# Designing a minibinder against glucosamine-6-phosphate deaminase

The target is a bacterial glucosamine-6-phosphate deaminase, an enzyme of amino sugar metabolism. The site spans a loop from P151 to Q160, the strand and loop from V162 to D168, and a helix bearing E118, T122 and E125.

Target sequence: MNIKEIKKEALLARICATRQIMGEDAAQAAAESINQLLKEKEEINILFAAAPSQNEFLAALQKYALPWNRIHALHMDEYIGLQADAPQRFGNYLKEHIFAALPFKSIHYLYIEGASPENICTHYEEVLQKHPIDIVFMGIGENGHIAFNDPHVALFDDPQQVKVVLLDEVCRTQQVHDGCFSSLEKVPQQAVTITIPVMMKATRIFCIVPGKPKANAVKETLYGPVSTTCPASILRTHPHATLYCDRDSASLLSI

The binder has 65 residues and three helices.

Starting binder: MTEAELDDLRDRFADHLEYVARRNGWGESAREIYAATFELMSPRRRAKLLDRAEEKQAEHEREDQ

All structures and binding effects described here are computed, not measured. Each step mutates the reference, meaning the best design so far. Mutated residues always belong to the binder.

## Step 1: R52Y

R52, in helix 3, rests against target P159 and Q161. Does tyrosine here raise binding?

It doesn't; predicted binding falls sharply. Y52 finds no lasting contact and the binder shifts, gaining some loop contacts but losing the salt bridges to target D157 and E125. A rigid, neutral ring probably substitutes poorly for a flexible cation on this acidic surface.

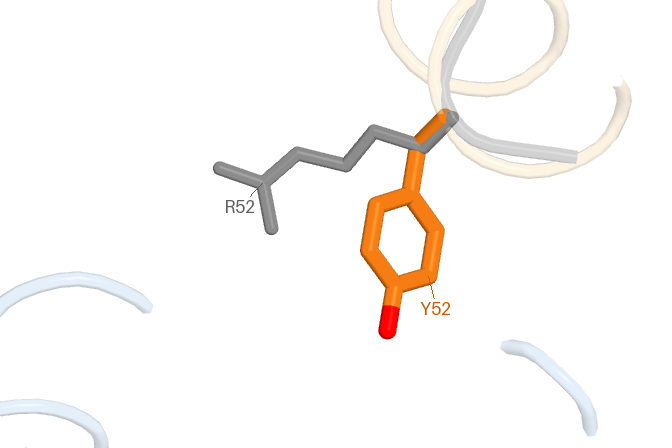
R52Y with the old binder overlaid on the new pose, old side chain gray and new orange, with no target residue (blue in close-ups) near enough to draw. Here and below, any dashes link polar atoms that lie close in one sampled model; some don't hold up in repeat predictions, and the text doesn't count them.

## Step 2: L49K

L49, in helix 3, lies against target P159 and Q160. What is the expected effect of lysine?

Binding is likely much impaired, and no reliable pose emerges. Placing a charge in a nonpolar contact may be the cost.

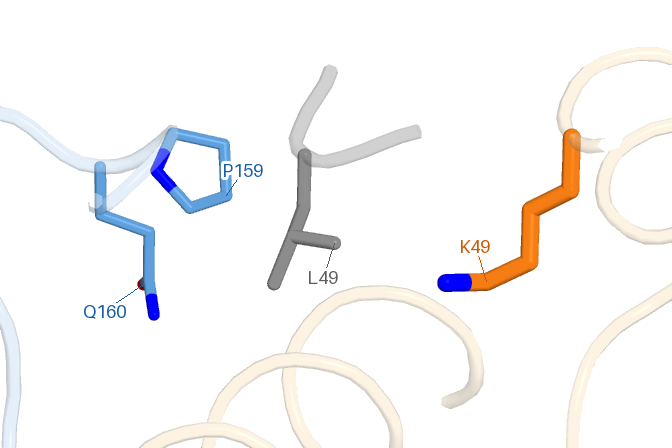
L49K overlaid on the earlier pose, with target P159 and Q160.

## Step 3: S42P

S42, in the loop before helix 3, hydrogen-bonds to target E118 through both backbone and side chain. Should proline bind worse than the reference?

Yes, it is predicted to bind far worse. P42 merely leans on E118, and binder R45 stops packing against that residue. Proline has neither a backbone NH nor a hydroxyl to donate, which probably explains the loss.

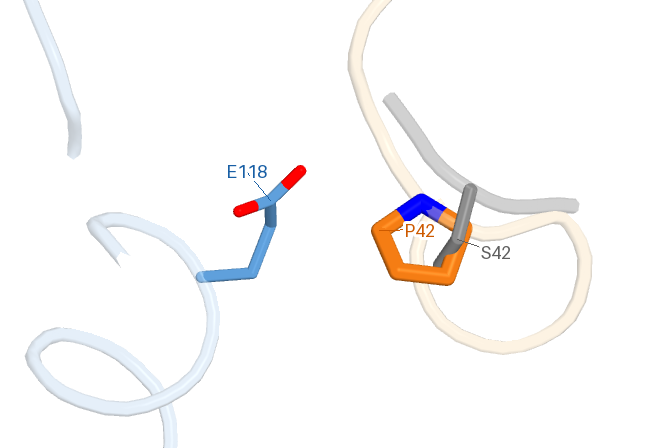
S42P beside target E118.

## Step 4: M41L

M41, in the same loop, only grazes target E118 and Q160. Any binding benefit from leucine?

None; it is a large predicted liability. L41 still grazes E118 but not Q160, a change too small to explain the result.

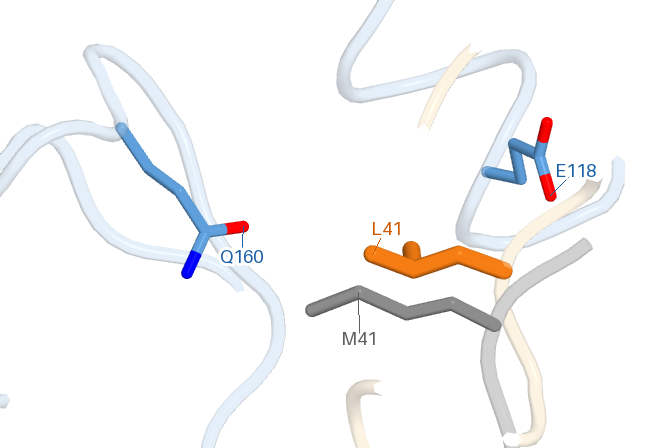
M41L with target E118 and Q160.

## Step 5: N24D, R45Q and R52K

N24, in helix 1, brushes target L155 and T228. R45, in helix 3, packs against target E118, hydrogen-bonds to T122 and the V162 backbone, and pairs with E125. R52 rests on P159 and Q161. Do these mutations raise binding?

They don't; predicted binding is far lower, with no dependable pose. Losing R45's charge and reach is a plausible cause, but no mutation is isolated.

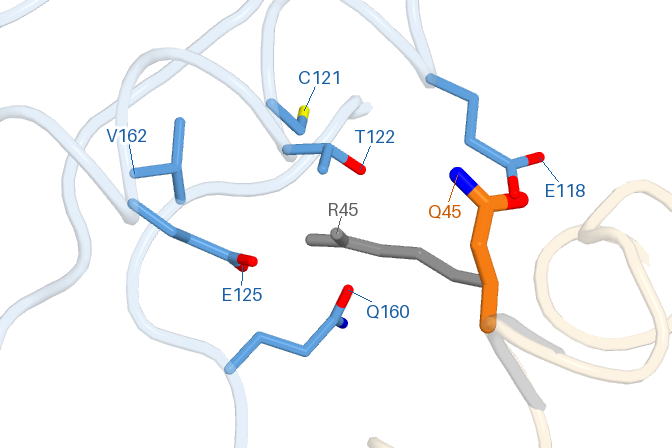
R45Q overlaid on the earlier pose, with target residues including E118, T122, E125 and V162.

## Step 6: H16S, R45Q and H60N

H16, in helix 1, skims target P159, while H60, in helix 3, hydrogen-bonds to D157. R45 holds its network around target E125. What outcome is expected from changing all three?

Binding is likely far weaker, and the pose is again uncertain. Sharing R45Q with step 5 casts suspicion on that mutation without proving it responsible.

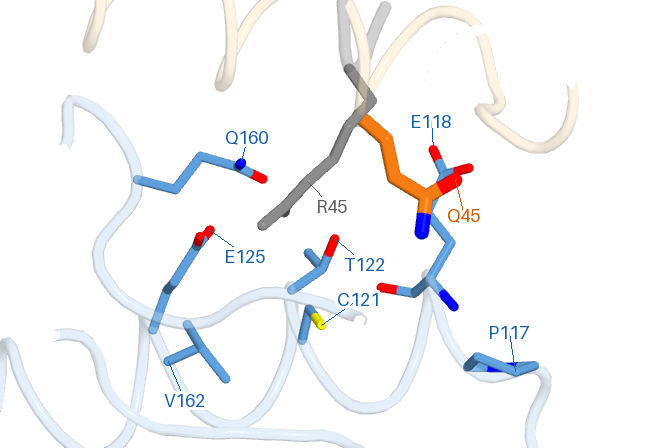
R45Q overlaid on the earlier pose, near target E118, T122, E125 and V162.

## Step 7: V20A

V20, in helix 1, packs against target L155. Should alanine bind worse?

Yes, far worse by prediction, with no trustworthy pose. Binder V20, W26 and Y34 together surround L155, so removing two methyl groups probably opens a gap in this hydrophobic cluster.

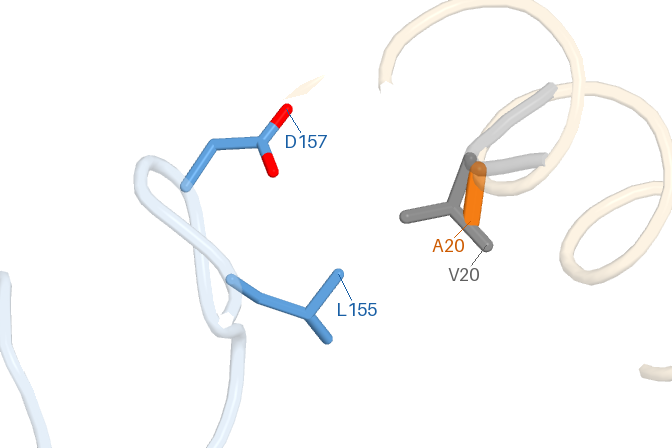
V20A overlaid on the earlier pose, with target L155 and D157.

## Step 8: H16Y

H16 makes only glancing contact with target P159. Any benefit from tyrosine?

Yes, a predicted benefit, and H16Y enters the reference. Y16 lightly touches both L155 and P159, while binder L49 loses its contact with P159. The larger ring may cover this nonpolar stretch better, though such faint contacts offer little explanation.

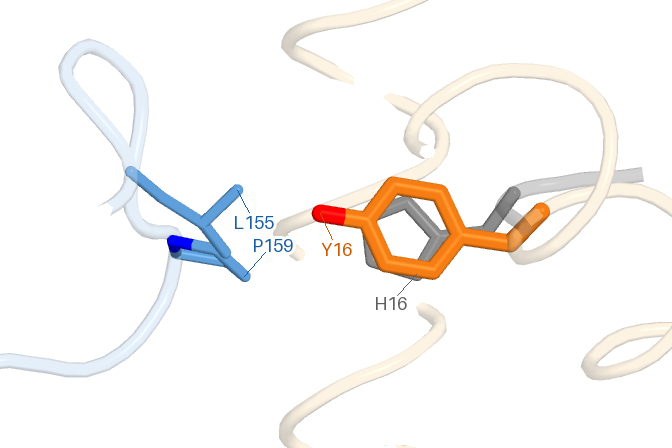
H16Y with target L155 and P159.

## Step 9: T37Q, R45Y and A53V

T37, in helix 2, grazes target V164 and L166. R45 bridges to E125, and A53, in helix 3, sits on P159. Does this trio raise binding?

It doesn't; predicted binding drops steeply. Q37 packs against V165 and L166 and hydrogen-bonds to the L166 backbone, and V53 stays on P159. However, Y45 keeps only the E118 packing, and binder H60 loses its hydrogen bond to D157. The lost polar contacts may outweigh the gains.

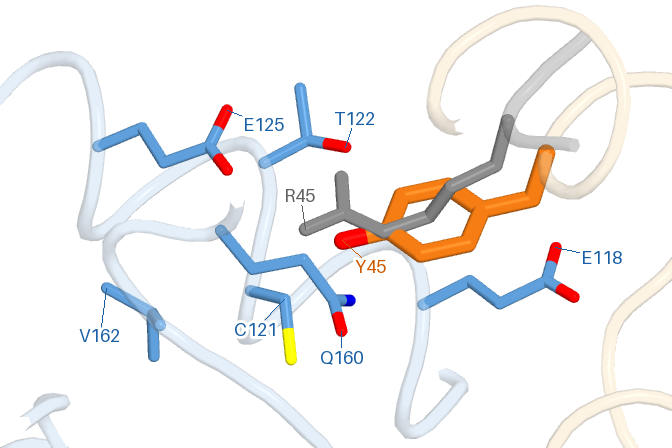
R45Y with target residues including E118, T122, E125 and V162.

## Step 10: V20F, R52K and A53M

V20 contacts target L155, while R52 and A53 contact P159. How should this variant compare with the reference?

Binding is likely greatly impaired, and no convincing pose appears. Phenylalanine and methionine could crowd places suited to smaller residues, but their effects cannot be separated.

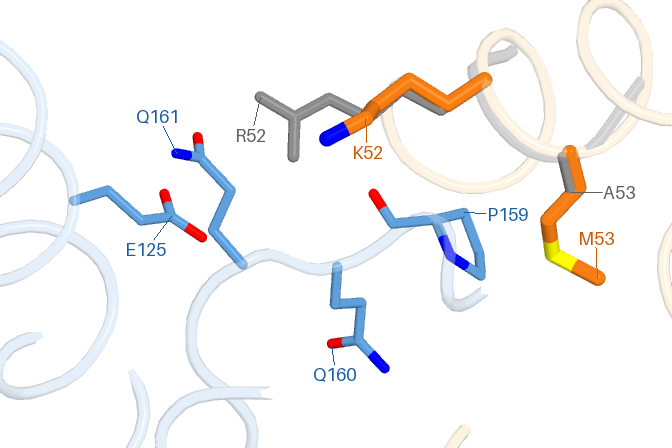
R52K and A53M overlaid on the earlier pose, with target E125, P159, Q160 and Q161.

## Step 11: S29H

S29, in helix 2, has no persistent target contact. Should histidine bind worse?

No, it is predicted to bind better, and S29H is carried forward. H29 packs against target D168 and hydrogen-bonds to it. The imidazole apparently reaches a carboxylate that serine is too short to engage.

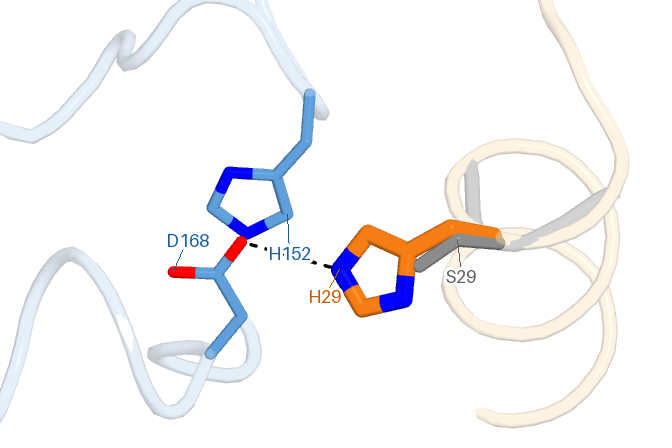
S29H with target H152 and D168.

## Step 12: E59R

E59, in helix 3, does not steadily touch the target. Any benefit from arginine?

No predicted benefit and no harm, so the reference stands. R59 also finds no partner, suggesting that positive charge alone does little without an acid in reach.

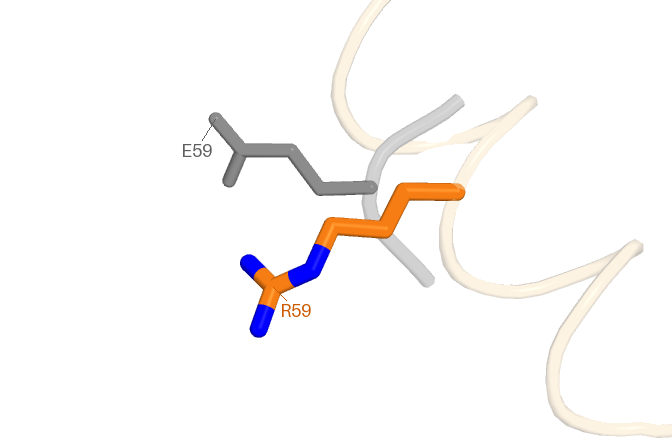
E59R, with no target residue near enough to draw.

## Step 13: A30Y, S42R and H60R

A30, in helix 2, packs against target H152. S42 hydrogen-bonds to E118, and H60 lies against D157. Do these larger side chains raise binding?

They don't; predicted binding is much lower and the pose is unresolved. Tyrosine may clash with H152, or arginine may disrupt the close fit at E118. Any of the three could be responsible.

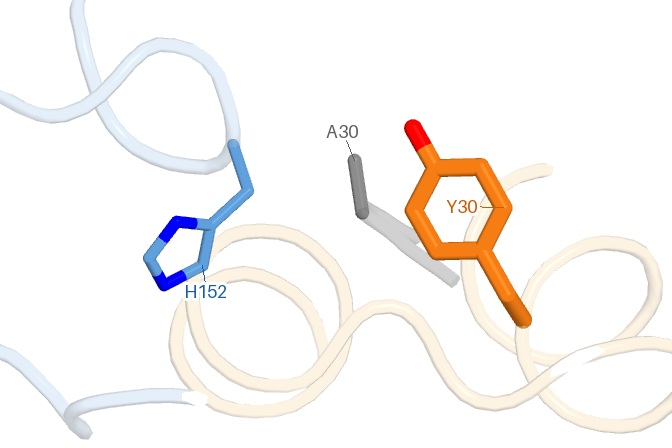
A30Y overlaid on the earlier pose, with target H152.

## Step 14: R52K

R52 rests on target P159. What is expected from lysine on its own?

Binding is likely comparable to the reference, which keeps R52. K52 preserves the P159 contact. Unlike tyrosine, lysine retains a flexible chain and a positive charge, which seem to suffice. The losses in steps 5 and 10 therefore probably stem from the other mutations.

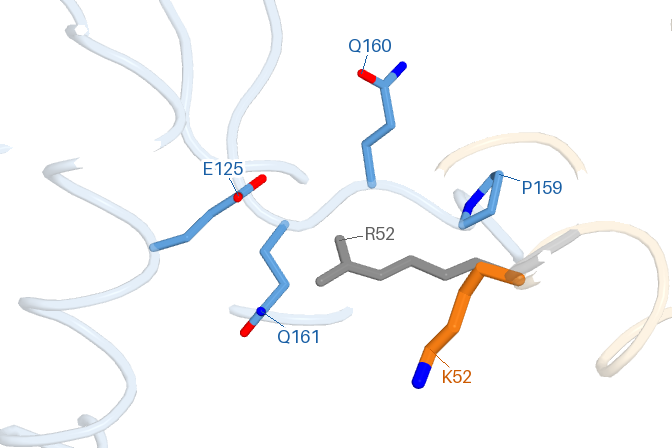
R52K with target E125, P159, Q160 and Q161.

## Step 15: A30S, T37E and L49V

A30 contacts target H152, T37 brushes V164 and L166, and L49 lies against Q160. Should this combination bind worse?

No, predicted binding improves, and all three join the reference. S30 hydrogen-bonds to the H152 backbone, and V49 keeps the Q160 contact. E37 packs against V165 and L166 and hydrogen-bonds to the L166 backbone, as Q37 does in step 9. Binder W26 and I33 also gain packing against V153, and H29 against H152. Helix 2 seems better seated, though the credit belongs to the set.

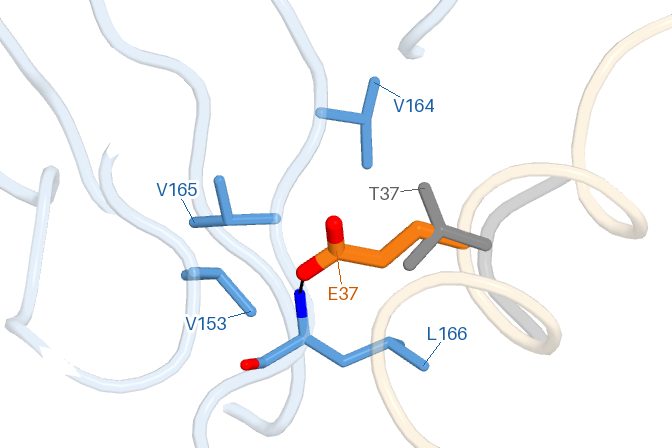
T37E with target V153, V164, V165 and L166.

## Step 16: I33T

I33, in helix 2, packs against target H152 and V153. Any benefit from threonine?

None; the predicted penalty is large. T33 scarcely reaches H152 and loses V153. It is probably too small and polar to fill this space.

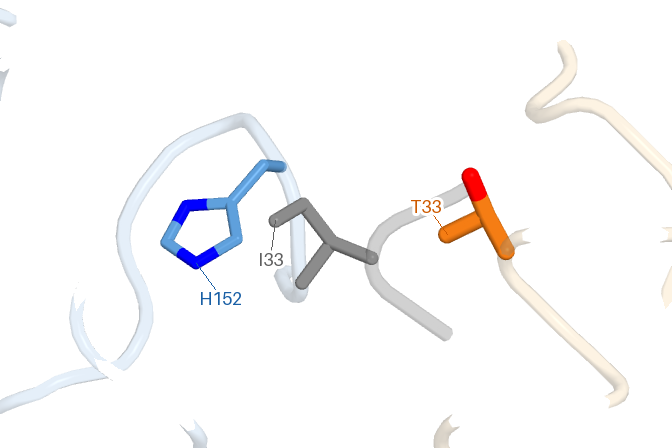
I33T with the old binder overlaid on the new pose, beside target H152.

## Step 17: Y19Q

Y19, in helix 1, just brushes target D157. Does glutamine raise binding?

It doesn't; predicted binding is about level, and the reference keeps Y19. Q19 has no stable contact, so this position appears peripheral.

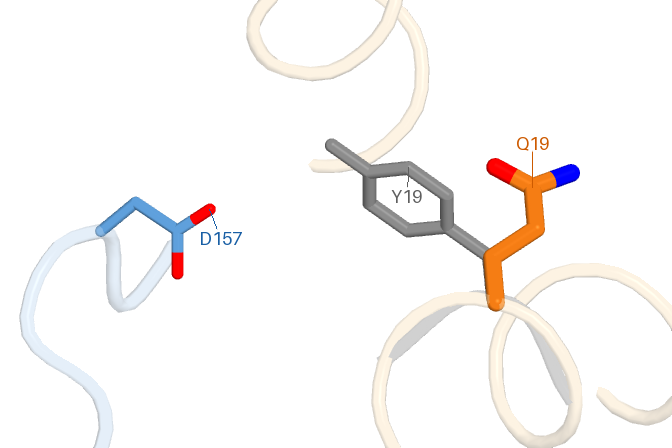
Y19Q with target D157.

## The resulting design

The best design, from step 15, carries H16Y, S29H, A30S, T37E and L49V. It is predicted to bind far better than the start, with a confidently modelled interface.

Final binder: MTEAELDDLRDRFADYLEYVARRNGWGEHSREIYAAEFELMSPRRRAKVLDRAEEKQAEHEREDQ

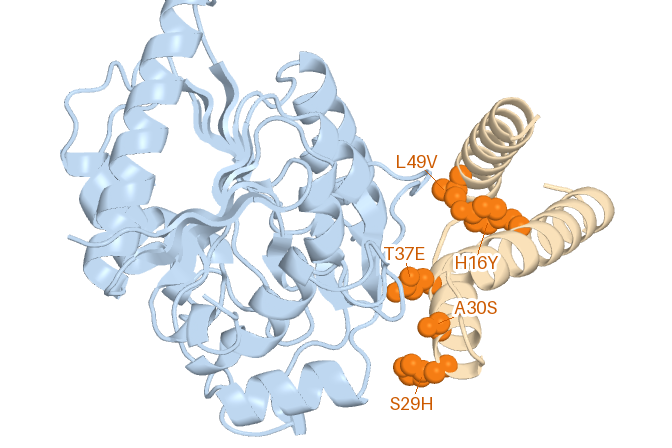
The final complex, with the target pale blue, the binder pale orange and the changed side chains as orange spheres.

## What this target wants

The predictions favor nonpolar packing along the target's protruding loop. Binder V20, W26 and Y34 enclose L155, and I33 covers H152 and V153. Y16, A53 and a flexible cation at 52 meet P159, while leucine or valine at 49 meets Q160.

Around that core, they favor well-placed donors for the target's acids: binder S42 for E118, R45 and K48 for E125, R23 and H60 for D157, and H29 for D168. Serine at 30 and glutamate at 37 add bonds to the target backbone, although their support comes only from a combined change.

The models argue against smaller residues at binder positions 20 and 33, leucine at 41, proline at 42, lysine at 49 and tyrosine at 52. Every variant replacing R45 also fares badly in prediction, always alongside other mutations. The substitutions tried at 19 and 59, on the margins of the interface, make little computed difference.